The target was restriction endonuclease subunit S, from bacteria.

Target sequence: MSEWKTYKLGEICSDISYGYTESASLETVGPKFLRITDIQYDFISWDKVPYCPITKENHKKYKLEIGDIVIARTGASTGATAIFKDEGIDAVFASYLIRYKIDKEIAYPFYIGQLLKSALWGSYVASIIGGSAQPGANAKQFADFEFPLPDFATQTQIAQILTSLDEK

Starting minibinder sequence: MKPLKKIILIALFLILLKRADDFVRRYRKAYSSGGPTPEEIKEFIKGFIELEESVEKFAKIIFKLFFR

Binding was never measured; all structures and outcomes here are computed predictions.

Round 1 made the replacement I15L in the binder's first helix, where Ile15 lay against the target's Lys117 and Ser118. Computed binding stayed about level, and the starting design remained the current lead. Leu15 touched target Gln114 and Lys117, while binder Leu12 lost Gln114 and binder Asp22 came near the like-charged target Asp42. The leucine apparently redistributed contacts without a net benefit.

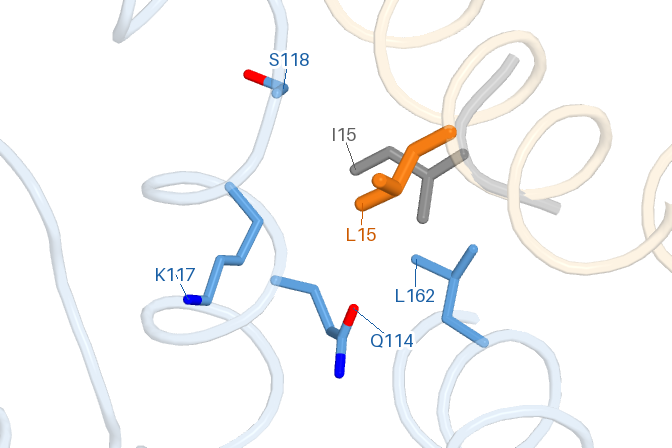
I15L is shown with the old side chain in gray, the new one in orange, and target Gln114, Lys117, Ser118 and Leu162 in blue. Only one of the repeated predictions is pictured each time, with dashes for its possible hydrogen bonds; some don't hold up in repeat predictions, and the text doesn't count them.

Round 2 tried L65E in the second helix, where Leu65 rested on the target's Trp4. Computed binding went up, making this variant the current lead. Glu65 still leaned on Trp4 and added hydrogen bonds to it and to target Ser2. Glutamate probably suited this spot because its carbon stem could cover the ring while its carboxylate reached nearby donors.

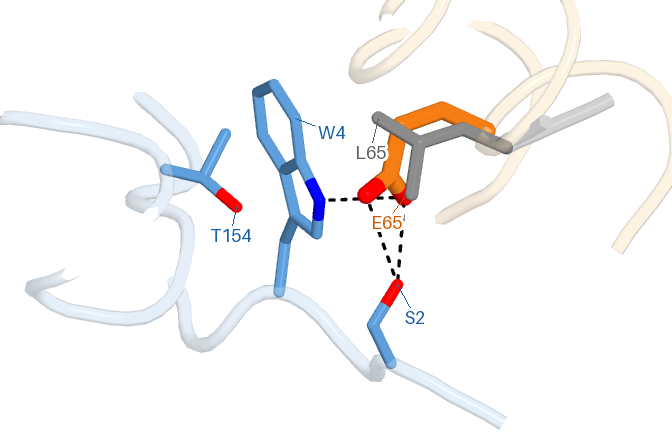
L65E is shown beside target Ser2, Trp4 and Thr154.

In round 3, R19K altered a first-helix arginine that hydrogen-bonded to target Gln114 and the Leu162 backbone, touched Leu165 and formed a salt bridge with Asp166. The replacement raised computed binding and was carried forward. Lys19 kept the backbone bond and the salt bridge and settled against Leu162, giving up Gln114 and Leu165; binder Leu12 also lost target Ile158. The smaller charged group may have fitted more easily, though the contacts alone did not explain the gain.

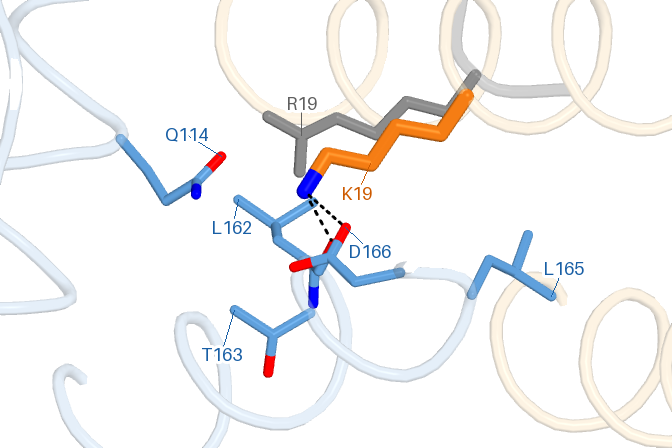
R19K is shown among target Gln114, Leu162, Leu165 and Asp166.

Round 4 combined P3A+L4N+I7V+L12N. In the binder's opening loop, Pro3 touched target Leu120 and Pro148, and Leu4 grazed Pro148. In the first helix, Ile7 met target Leu120, and Leu12 sat against Tyr111, Gln114 and Leu162. Computed binding fell steeply, and the current lead stood. The variant could not be placed reliably on the target. Putting polar Asn12 into a largely hydrophobic patch was a plausible cause, but no replacement was tested separately.

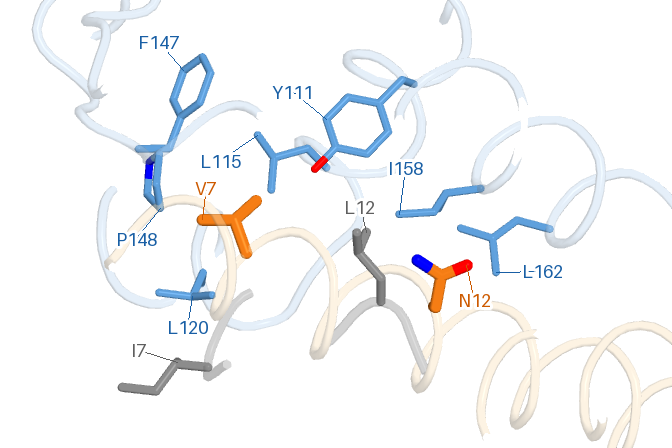
L12N and I7V are overlaid on the earlier design's pose, near target Tyr111, Leu115, Leu120 and Leu162.

Round 5 introduced P3V+I7V+K19L+K57I. Binder Pro3 and Ile7 both touched target Leu120, Lys19 held target Asp166 and the Leu162 backbone, and second-helix Lys57 lay along target Ile161. The set was dropped after computed binding went far down. No dependable bound arrangement emerged. Leucine could make neither of the polar links of Lys19, which may have mattered, although the other replacements could have contributed.

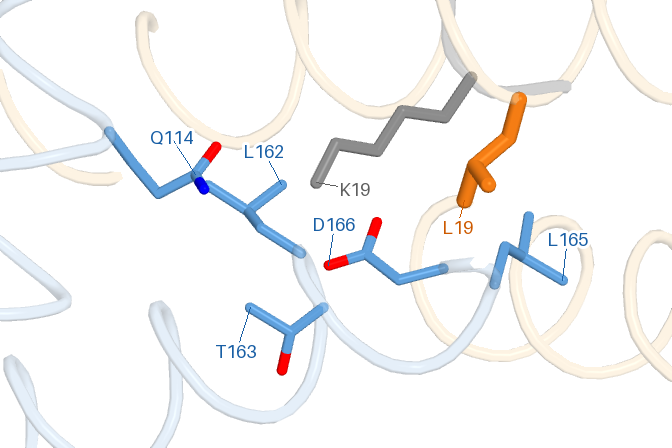
K19L is laid onto the earlier design's pose, with target Gln114, Leu162, Leu165 and Asp166.

Round 6 tested P3M+R26D+I61V. Pro3 contacted target Leu120 and Pro148, first-helix Arg26 formed a salt bridge with target Glu167, and second-helix Ile61 covered target Gln157 and Ile158. A large drop in computed binding ruled the variant out. Neither Met3 nor Asp26 held a lasting contact, Val61 reached only Ile158, and binder Ile8 lost target Leu115. Thinner packing and an acid near Glu167 could both have played a part.

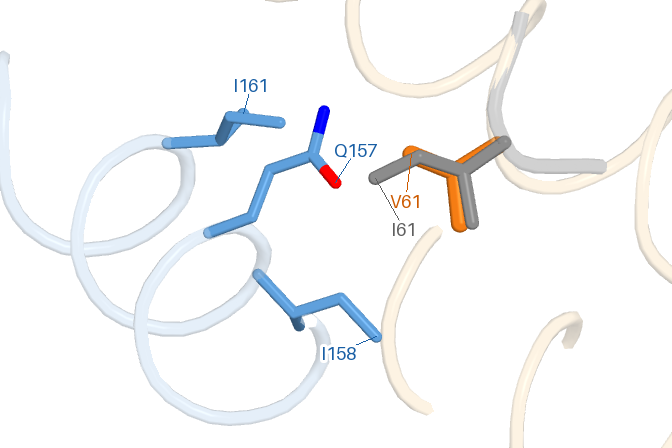
I61V is shown against target Gln157, Ile158 and Ile161.

Round 7 changed both helices with I15N+L16E+S54I+E65H. Ile15 had touched target Lys117 and Ser118, and Leu16 target Ile161 and Leu162. Ser54 had hydrogen-bonded to target Ser164, and Glu65 had engaged target Ser2 and Trp4. Computed binding went down sharply, so none was kept. The prediction gave no trustworthy placement. A charge at binder position 16, facing hydrophobic side chains, looked especially costly, but its share could not be separated.

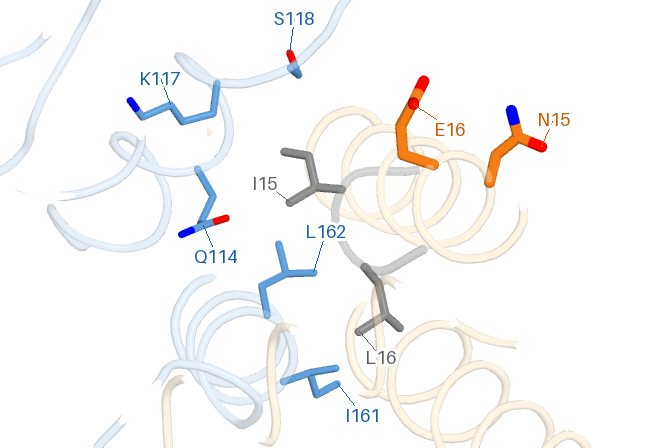
I15N and L16E are superimposed on the earlier design's pose, beside target Lys117, Ser118, Ile161 and Leu162.

In round 8, L51V shortened a second-helix residue that met the target's Leu165. Computed binding hardly moved, and the current lead kept its leucine. Val51 still reached Leu165, which binder Lys19 now touched as well. Either aliphatic side chain seemed sufficient here.

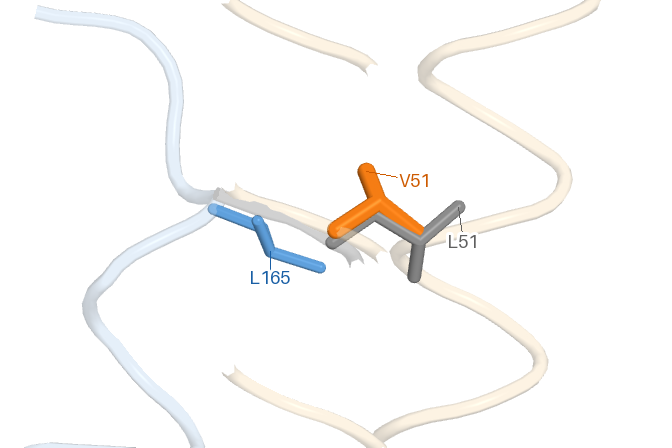
L51V is shown next to target Leu165.

Round 9 brought R26K+S54Q+F63R+K64R. Arg26 paired with target Glu167 and Ser54 bonded to target Ser164, while Phe63 and Lys64, late in the second helix, had no regular partner. Computed binding rose, and all four replacements entered the current lead. Gln54 lay against target Ile161 and Ser164, Arg64 hydrogen-bonded to target Thr154, and neither Lys26 nor Arg63 made a persistent contact. The longer reach at positions 54 and 64 may have outweighed the lost salt bridge, though the gain belonged to the set.

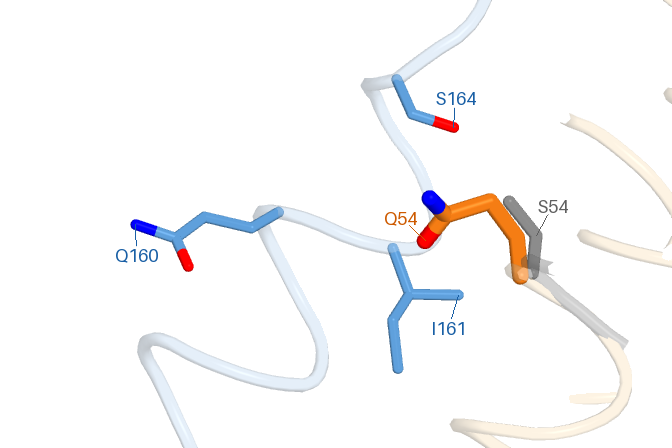
S54Q is shown with target Gln160, Ile161 and Ser164.

Round 10 made K29R at a first-helix position with no stable contact to the target. Computed binding was essentially unchanged, and the replacement was not adopted. Arg29 found no partner either, probably because it lay outside the interface. Binder Glu65 lost its hydrogen bond to target Ser2 at no evident cost.

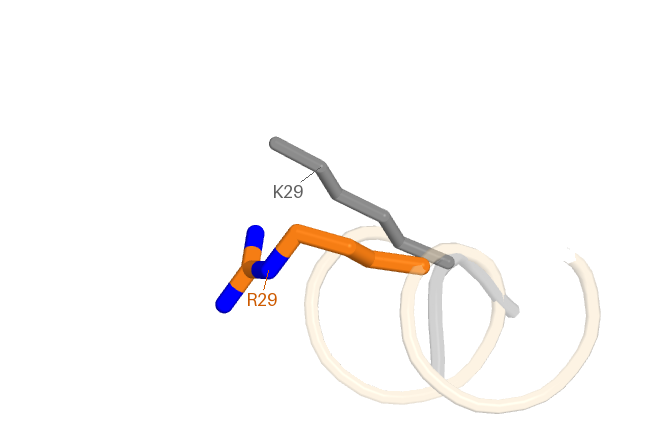
K29R is shown with no target residue close enough to draw.

Round 11 applied I15T+K19L+L51Y+I61K. In the first helix, Ile15 met target Lys117 and Ser118, and Lys19 held Leu162 and Asp166. In the second, Leu51 touched target Leu165 and Ile61 touched target Ile158. Computed binding plunged, leaving the current lead in place. With no reliable complex to inspect, the cause remained uncertain. As in round 5, the amine at position 19 was gone, and this time a bulky ring and a charge were also introduced at aliphatic contacts.

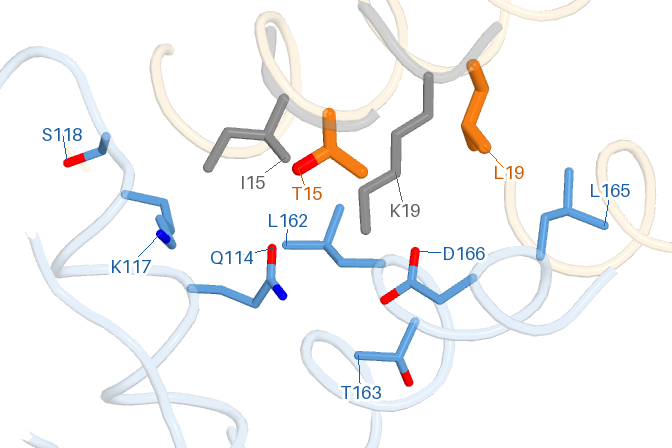
K19L and I15T are overlaid on the earlier design's pose, near target Lys117, Ser118, Leu162 and Asp166.

Round 12 tried L16M alone, at the first-helix leucine facing target Ile161 and Leu162. Computed binding went down, and Leu16 stayed. Met16 kept Leu162 but traded Ile161 for Leu165. Binder Lys19 and Gln54 gained contacts around target Ser164 and Leu165, yet binder Ile7 and Ala11 came off target Leu120, and binder Leu12 off Leu162. The longer, unbranched methionine seemed to seat the helix less well.

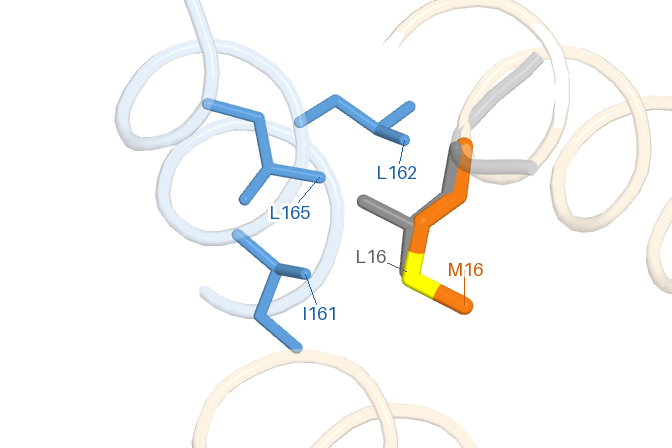
L16M is shown among target Ile161, Leu162 and Leu165.

Round 13 joined I15T+L51V+I61Y, at residues that touched, respectively, target Lys117 and Ser118, Leu165, and Ile158. The result was a heavy fall in computed binding, and the variant was discarded. Its position on the target was unresolved. Since L51V had been tolerated earlier, suspicion fell on the small, polar Thr15, the bulky Tyr61, or both.

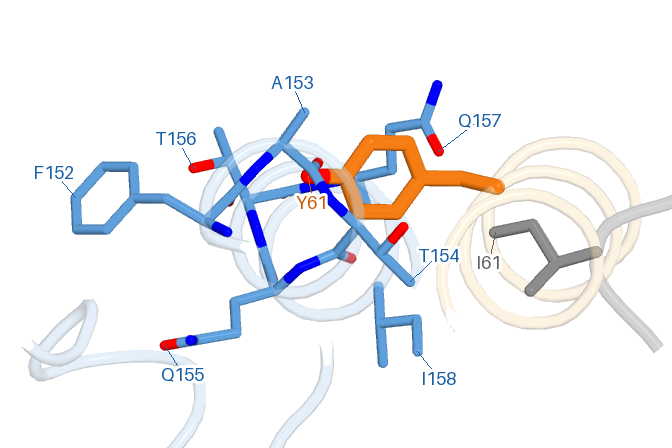
I61Y is laid onto the earlier design's pose, beside target Thr154, Gln157 and Ile158.

Round 14 combined I8V+I15L+L51V. First-helix Ile8 nestled among target Trp4, Leu115, Leu120 and Pro148, Ile15 met target Lys117 and Ser118, and Leu51 met target Leu165. Computed binding went up, and the variant became the current lead. Val8 retained Trp4 and Pro148, Leu15 reached target Gln114, Lys117 and Leu162, and Val51 kept Leu165. Binder Leu12 exchanged target Gln114 for Leu115, Leu16 gained target Leu165, and Lys19 bonded to Gln114, while binder Ile7 and Ala11 drew away from Leu120. I15L and L51V had each been neutral in earlier designs, so Val8 or the combination may have let the helix settle differently.

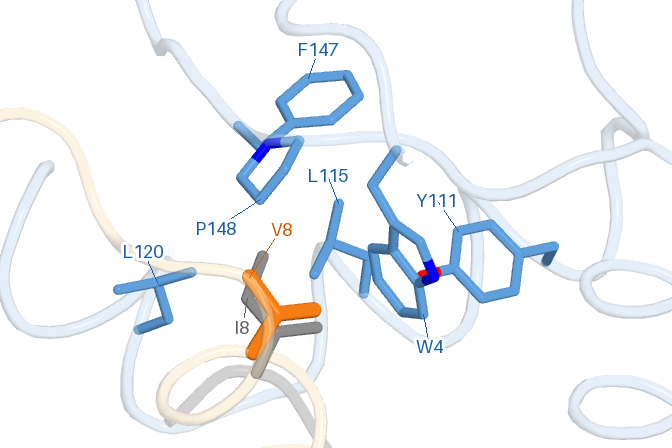
I8V is shown with target Trp4, Leu115, Leu120 and Pro148.

In round 15, G47E added a side chain where second-helix Gly47 only brushed the target's Lys168. Computed binding held steady, and the glycine was retained. Glu47 did form a salt bridge with Lys168, but a probably exposed pair at the end of the target chain may have been worth little.

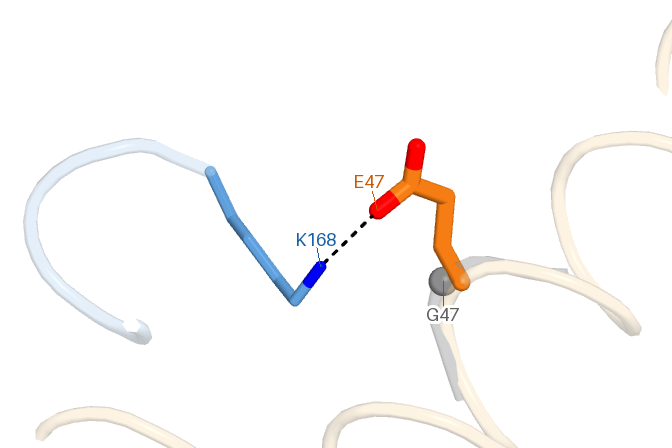
G47E is shown beside target Lys168.

Round 16 tested A11S, where first-helix Ala11 made glancing contact with target Ser118 and Leu120. No real change in computed binding followed, so the current lead stood. Ser11 skimmed the same residues, and its hydroxyl apparently found nothing useful to bond with.

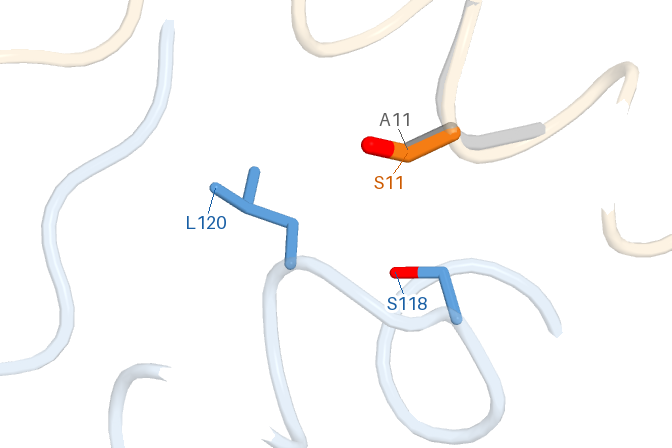
A11S is shown near target Ser118 and Leu120.

The best design was the one from round 14, carrying I8V+I15L+R19K+R26K+L51V+S54Q+F63R+K64R+L65E. Its computed binding was far above that of the start, and its interface was predicted with confidence.

Final sequence: MKPLKKIVLIALFLLLLKKADDFVRKYRKAYSSGGPTPEEIKEFIKGFIEVEEQVEKFAKIIRREFFR

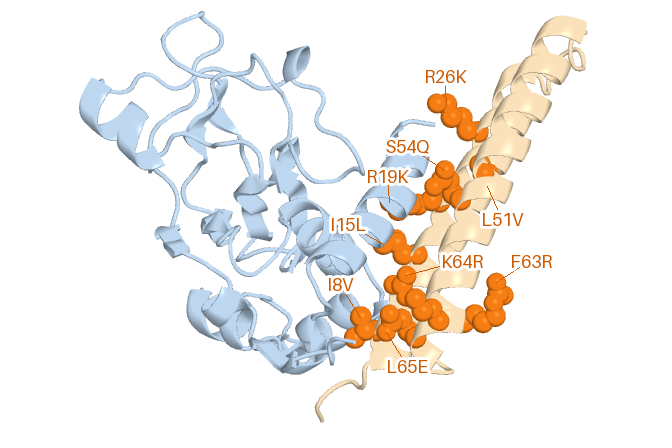
The whole final complex is shown with the target in pale blue, the binder in pale orange and the side chains that differ from the start as orange spheres.

The predictions favored an aliphatic face spread across both binder helices. On the first, Val8 and Leu9 covered target Trp4, Leu12 met target Tyr111, Leu115 and Leu162, and Leu15 and Leu16 also closed around Leu162. Leucine was preferred to methionine at position 16, whereas position 15 accepted leucine or isoleucine. On the second helix, valine or leucine at position 51 served target Leu165, while Ile61 and the aromatic Phe58 covered target Ile158.

Around that core, the predictions favored lysine at binder position 19, facing target Asp166 and Gln114, and glutamate at position 65, beside target Trp4; each raised computed binding as a single replacement. Binder Gln54 and Arg64, which bonded to target Ser164 and Thr154 respectively, were supported only as part of a group. Replacements at binder positions 11, 29 and 47 brought nothing, even with a new salt bridge. The sets that fared worst put polar or charged residues at positions 12, 15 or 16, removed the positive charge at 19, or exchanged Ile61 for something smaller, bulkier or charged. Those changes always came with others, so the predictions argued against them without fixing the cost of any one.